User: What is the target, and where is the site?

Advisor: It is the alpha subunit of phenylalanine--tRNA ligase from Mycolicibacterium anyangense, possibly just one domain of it. The site is a helical surface mixing charged and nonpolar side chains.

User: The target sequence is: MNLTAQENSLIDQSHPAALERMDAAALKDLQGQLRRARDKNFSQLRRQGAARVEAEGARGAAQPANEKRGEKVEVFDEALARVQERLDAIAD

The starting nanobody is: QVQLVESGGGLVQAGGSLRLSCAASERTFILYTMGWFRQAPGKEREFVAAIRGFRGSTDYADSVKGRFTISRDNNKNTISLQMNSLKPEDTAVYYCAAAEELITLRRGKGEIHWGQGTQVTVSS

The two are predicted to dock like this:
């Protein structure tokens, strides 16, 4: 899994200790940034899967070239879950 | 459309073990976070476990940690739930679930695809 410097920064900000220091506005801003990064990678992942299926037929649907991007999407999903849990705790 | 079929439910004595399986009919199975939920009579459906497609990272409800293990086979489009040290309070209908995001399953809200369920009964 290869994270850019910007992606690493977003993940670092989503560490539990960092989240505890954020108010709702900061959490929502971080959520937006994480959501955009996640969705960009997911769209590319889905597009790459569809293109490979057309070129190779059904047998090429889950190719190894997507593994690094898929792992990245999952890291952002986990970060989004942590941010949402903090937002839920504050909104109570 | 994602279709999910559970199997492996049954009656087991407390302290025993049971293994559930779920087969998915989905070409892009690896893109889905998969999981298990359960619903006891008169209670709301509750999260049990989830597993990610690429990294295989897992998440468990506190009530099952250390006793249940979720696993995934992307070649067969299946997930399993190994349930050990079963207790009467584990008695429920167990549902296989699929969503594109982890938080959808953990919150139990959003676009979730459900199986029909399999009954697990734990007698004392």
């Amino acid at each position: 899994m290869n994270l850019t410097a910007q992606e690493n920064s977003l993940i670092d900000q989503s560490h539990p200790a960092a989240l505890e220091r954020m108010d709702a506005a900061a959490l929502k801003d971080l959520q937006g940034q994480l959501r955009r990064a996640r969705d960009k990678n997911f769209s590319q992942l889905r597009r790459q899967g569809a293109a490979r299926v057309e070129a190779e037929g059904a047998r090429g649907a889950a190719q190894p070239a997507n593994e690094k991007r898929g792992e990245k999407v999952e890291v952002f999903d986990e970060a989004l879950a942590r941010v949402q849990e903090r937002l839920d705790a504050i909104a109570d | 459309q994602v279709q999910l079929v559970e199997s492996g439910g049954g009656l087991v004595q407390a302290g025993g073990s049971l293994r559930l399986s779920c087969a998915a009919s989905e070409r892009t199975f690896i893109l889905y976070t998969m999981g298990w939920f359960r619903q006891a009579p008169g209670k709301e459906r509750e999260f049990v476990a989830a597993i990610r497609g690429f990294r295989g990272s897992t998440d468990y409800a506190d009530s099952v940690k250390g006793r249940f293990t979720i696993s995934r086979d992307n070649n067969k489009n299946t997930i399993s739930l190994q349930m050990n040290s079963l207790k009467p309070e584990d008695t429920a209908v167990y549902y296989c679930a699929a969503a594109e995001e982890l938080i959808t399953l953990r919150r139990g809200k959003g676009e979730i695809h459900w199986g029909q369920g399999t009954q697990v009964t734990v007698s004392s």

How should I read the results?

Advisor: All structures and binding effects here are predictions, and nothing is measured. Numbering runs sequentially along each chain. Mutations are always in the nanobody, and each design is compared with the current lead, initially the starting sequence.

User: What does F54Y/S57R/I103P do?

Advisor: It is far inferior by the score. Originally, CDR2's F54 lies against the target's L45, E67, G70, E71 and E74, S57 hydrogen-bonds to target E78, and CDR3's I103 meets target A81 and Q84. The variant has no reliable pose. Proline may distort CDR3, but no mutation can be singled out.

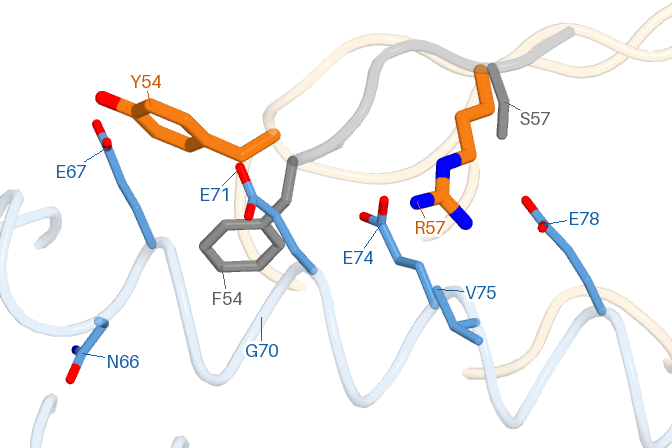
F54Y/S57R overlaid on the earlier pose near target E67, E74 and E78, with old side chains gray, new ones orange and target residues blue. In every panel, a dashed line is a polar contact in that particular model; the text follows the consensus of the predictions, so the two can differ.

User: And F54W/I103L?

Advisor: The score is essentially unchanged, so the starting design stays. Tryptophan covers much the same patch, trading the target's E71 for N66, while leucine keeps isoleucine's contacts.

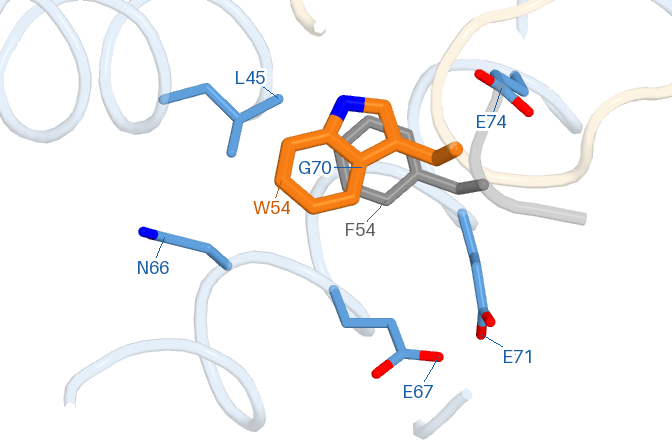
F54W beside target L45, N66, E67 and E74.

User: What about F54L/E101R/R107S?

Advisor: By the score, this is far inferior. It removes the ring at 54 and CDR3's salt bridges from E101 to target R35 and R38 and from R107 to target D88. No dependable pose emerges. Placing arginine near two target arginines plausibly contributes.

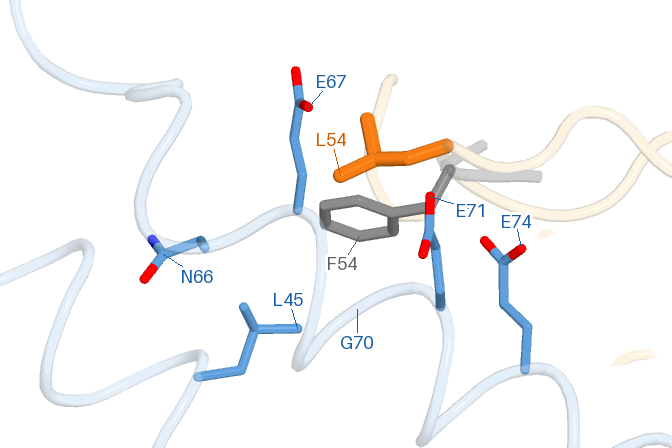
F54L overlaid on the earlier pose near target L45, E67 and E74.

User: How does F54Y/I103L fare?

Advisor: It is superior by the score and becomes the current lead. Both residues keep their predecessors' partners, so the contacts do not explain the gain. Since F54W/I103L only ties the start, tyrosine is favored over tryptophan here. Its hydroxyl may suit the polar surroundings.

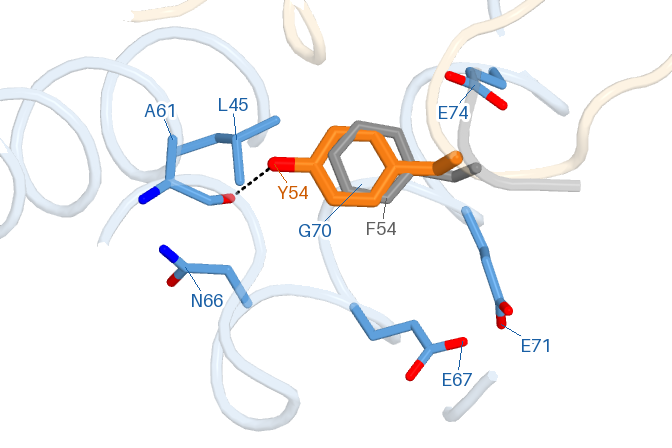
F54Y among target L45, E67, G70, E71 and E74.

User: What happens with L31I/E100R/L102F?

Advisor: The design is far inferior by the score. In CDR1, residue 31 moves from target L45 and R46 to F42. CDR3's residue 100 loses its salt bridge to target R46 and its backbone hydrogen bond to R38, while residue 102 shifts from target E78 to D77 and A81. The nanobody's E101 also releases target R35. Charge reversal at 100 is a likely contributor.

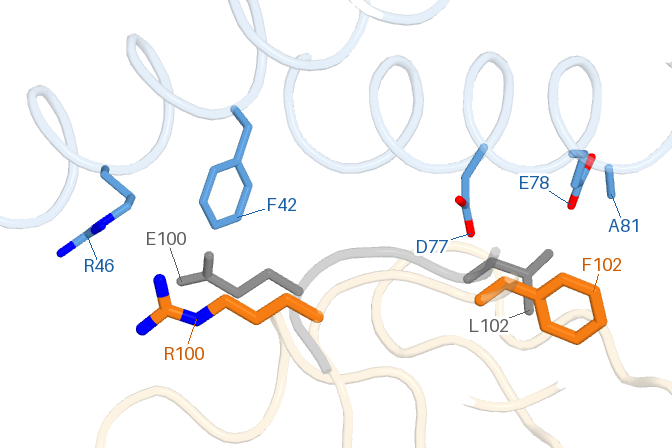
E100R/L102F near target F42, R46, D77 and A81.

User: And Y54F/E101S?

Advisor: This pair scores as far inferior. Phenylalanine retains tyrosine's contacts, but serine cannot form the salt bridge to target R35 and only grazes R38. The nanobody's R55 and L103 also lose contact with target V75 and A81, respectively. The missing charge may matter, though the ring changes too.

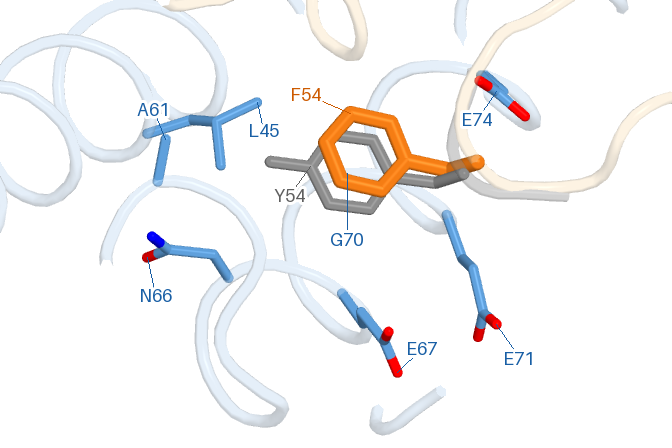
Y54F beside target L45, E67, E71 and E74.

User: What about I30S/Y54F/L102F?

Advisor: It is inferior by the score. CDR1's residue 30 loses a faint touch on target E74, the ring at 54 stops resting against target E71 and E74, and residue 102 swaps target E78 for D77. The nanobody's R55 gains a salt bridge to target E74, but its R52 loses one to E78. The cause remains unresolved.

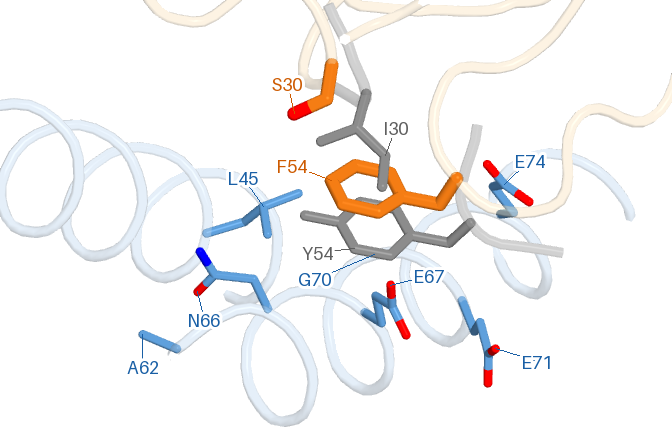
Y54F/I30S near target L45, E67 and E74.

User: How does R55Y/S57N/L102I do?

Advisor: The score rates it far inferior. In the current lead, CDR2's R55 lies along target E71, E74 and V75 and pairs with E78, which S57 and L102 also touch. The variant cannot be placed with confidence. Losing a positive charge on this acidic stretch is a plausible cause, but is not isolated.

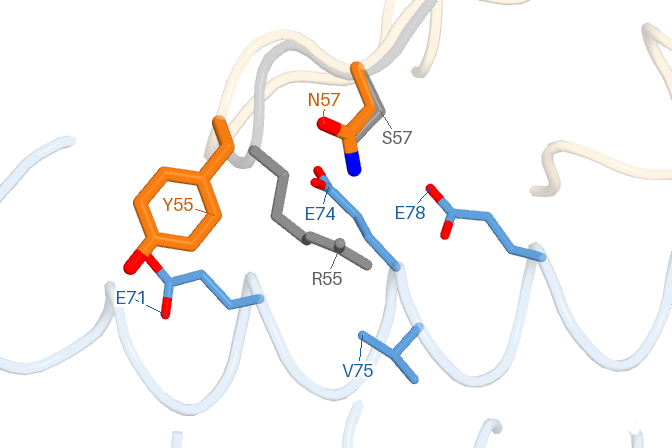
R55Y/S57N overlaid on the earlier pose near target E71, E74, V75 and E78.

User: And G56N?

Advisor: It is level with the current lead by the score. Either residue at this CDR2 position just brushes target E74, so the added side chain apparently has little to do.

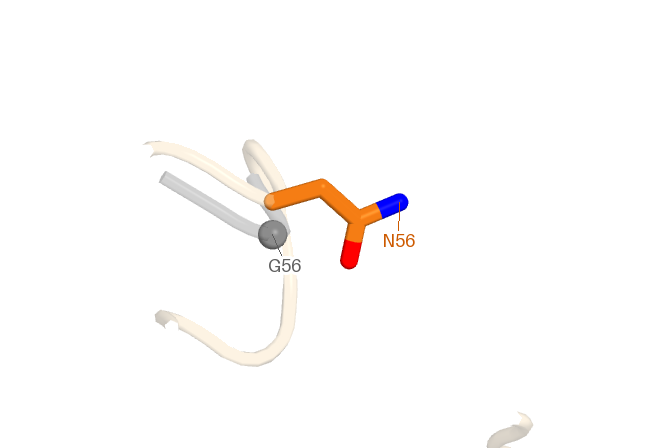
G56N, with no target residue close enough to draw.

User: What does E100V do?

Advisor: By the score, it is inferior. Valine still rests on target F42 but loses the R46 salt bridge and R38 backbone hydrogen bond. The nanobody's E101 also parts from target R35, and its R107 from Q84. New contacts from its R52 to target E74 and D77 do not compensate. This single mutation suggests that position 100 needs glutamate's charge as well as nonpolar contact.

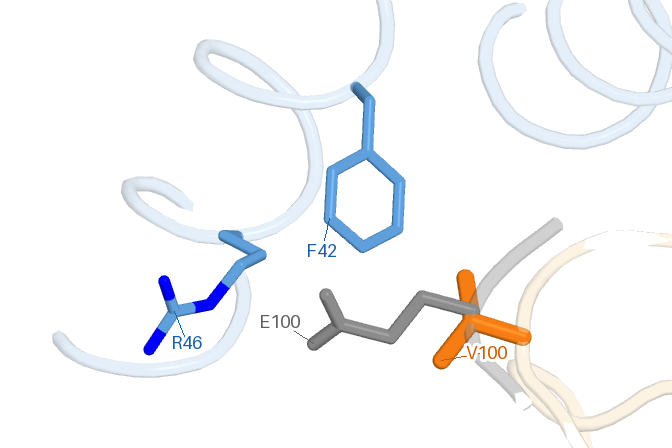
E100V beside target F42 and R46.

User: What about R52G?

Advisor: It proves superior by the score and takes over as the current lead. CDR2's R52 lies against target E74 and E78, forming a salt bridge with the latter, whereas glycine hardly reaches E74. Lost contacts do not explain a gain. Perhaps removing the long side chain relieves crowding or repulsion near the nanobody's R55.

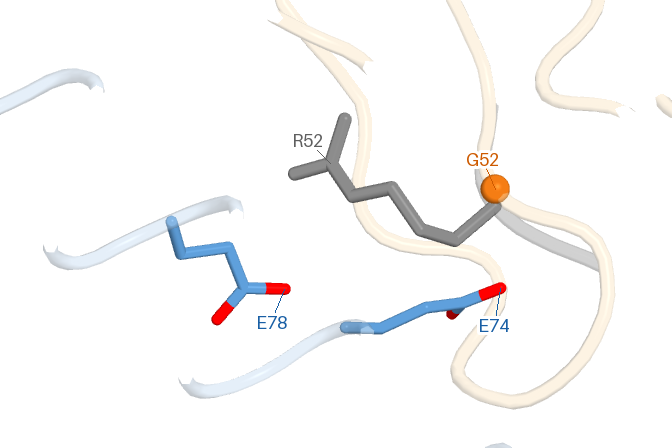
R52G beside target E74 and E78.

User: And L31P/E101T?

Advisor: That design is far inferior by the score. Proline gives up target L45, and threonine meets target F42 and D77 instead of R35 and R38. The nanobody shifts, bringing its I30 onto target F42, L45 and R46, while its Y54 loses side-chain contact with E74 and its E100 loses the R38 hydrogen bond. Either mutation could be responsible.

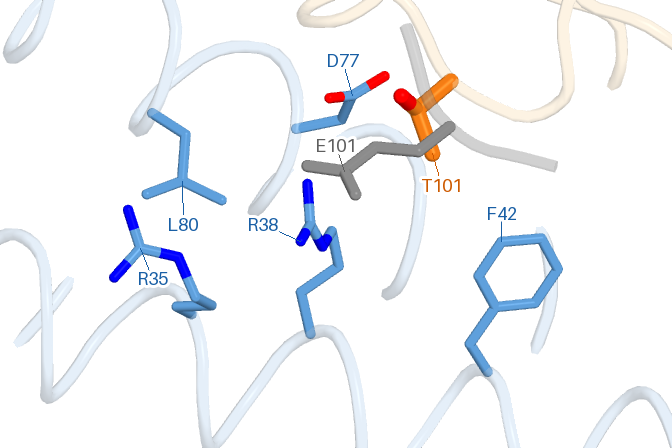
E101T near target R35, R38, F42 and D77.

User: How does Y54W/L103Y fare?

Advisor: On the score, it comes out far inferior. Tryptophan keeps the backbone hydrogen bond to target E74 but no longer lies against E71 or E74. Tyrosine at 103 misses target L80, which leucine reaches in the current lead, and the nanobody's E101 approaches the like-charged target D39. The larger side chains may fit less well together.

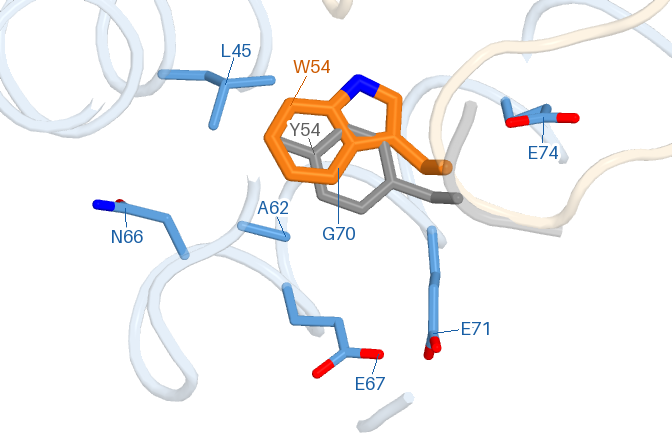
Y54W near target L45, E67, G70 and E74.

User: What about K109R?

Advisor: The score hardly moves, and the current lead stays. Neither residue at this CDR3 position makes lasting target contact, and the charge is conserved.

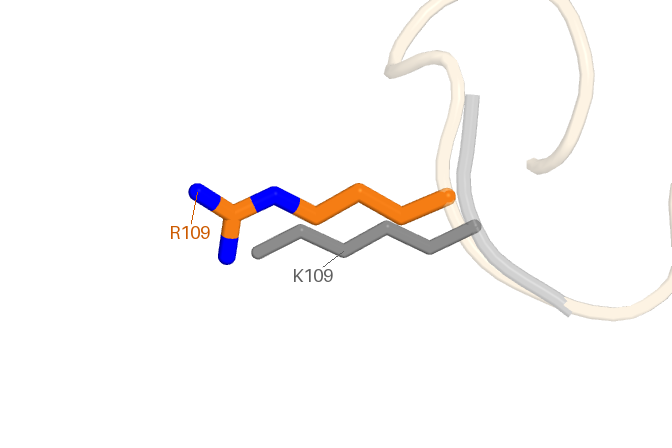
K109R, with no target residue near enough to show.

User: And Y54F/L102F/L103V?

Advisor: It is far inferior by the score. Positions 54 and 103 keep their partners, and residue 102 adds target A81 to D77, so the contacts do not account for the drop. Every design with Y54F or L102F is inferior, but neither mutation appears alone.

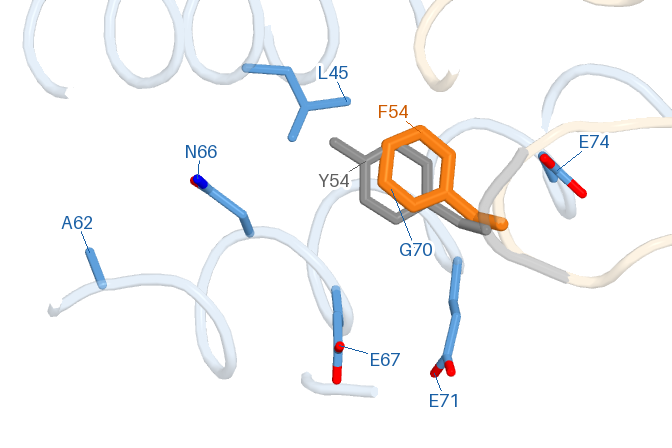
Y54F among target L45, E67, G70, E71 and E74.

User: What does T28S/G56L/T104V do?

Advisor: It is superior by the score and becomes the current lead. CDR1's residue 28 loses a slight touch on target V53, residue 56 still only skims target E74, and CDR3's residue 104 makes no steady contact. The nanobody's L102 moves from target D77 to E78. An indirect effect on loop shape is possible, but no single mutation earns the credit.

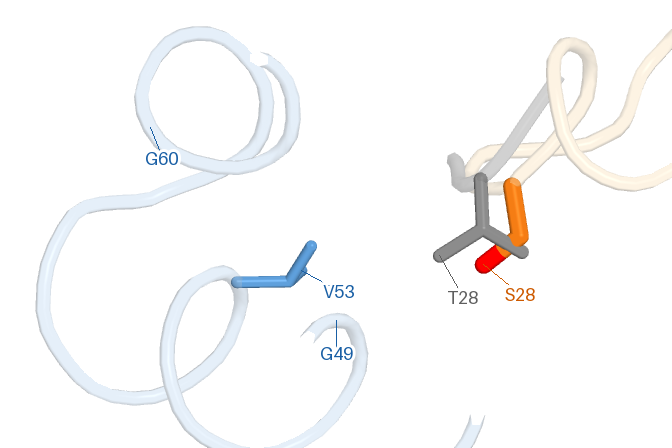
T28S near target G49, V53 and G60.

User: Which design is best overall?

Advisor: That last one, which carries T28S/R52G/F54Y/G56L/I103L/T104V. It is far superior to the start by the score, with a confidently predicted interface.

Its sequence is: QVQLVESGGGLVQAGGSLRLSCAASERSFILYTMGWFRQAPGKEREFVAAIGGYRLSTDYADSVKGRFTISRDNNKNTISLQMNSLKPEDTAVYYCAAAEELLVLRRGKGEIHWGQGTQVTVSS

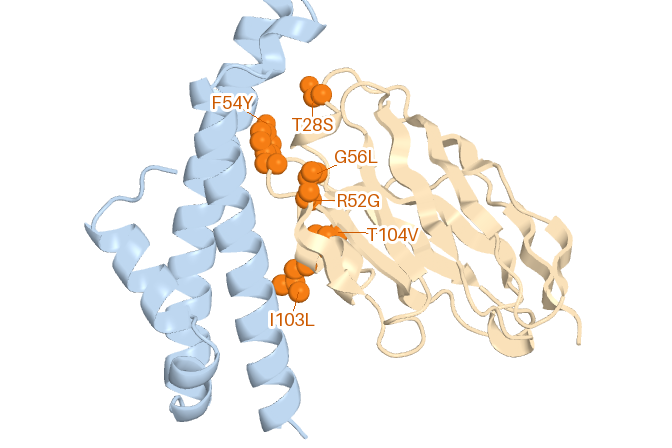
The final complex, with the target pale blue, the nanobody pale orange and side chains differing from the start as orange spheres.

User: What does this target want from a binder?

Advisor: The predictions favor matching its separate charged patches. The nanobody's E100 and E101 pair with target R46 and R35, while its R55 and R107 pair with target E78 and D88. Of these, only glutamate at 100 is supported by a single mutation.

In CDR2, they favor tyrosine at 54, spread across target L45 and E67, G70, E71 and E74, with glycine over arginine at 52. The backbones of binder residues 53 to 55 hydrogen-bond to target E74, and serine 57 bonds to E78. Leucines complete the modelled interface, with 31 on target L45, 102 on E78, and 103 on L80, A81 and Q84.

The predictions argue against removing the paired charges, or placing proline at 31 or 103 or aromatic rings at 102 or 103, although most of that evidence comes from combined mutations. Nor does every salt bridge deserve keeping, since predicted binding improves when the nanobody's R52 gives one up.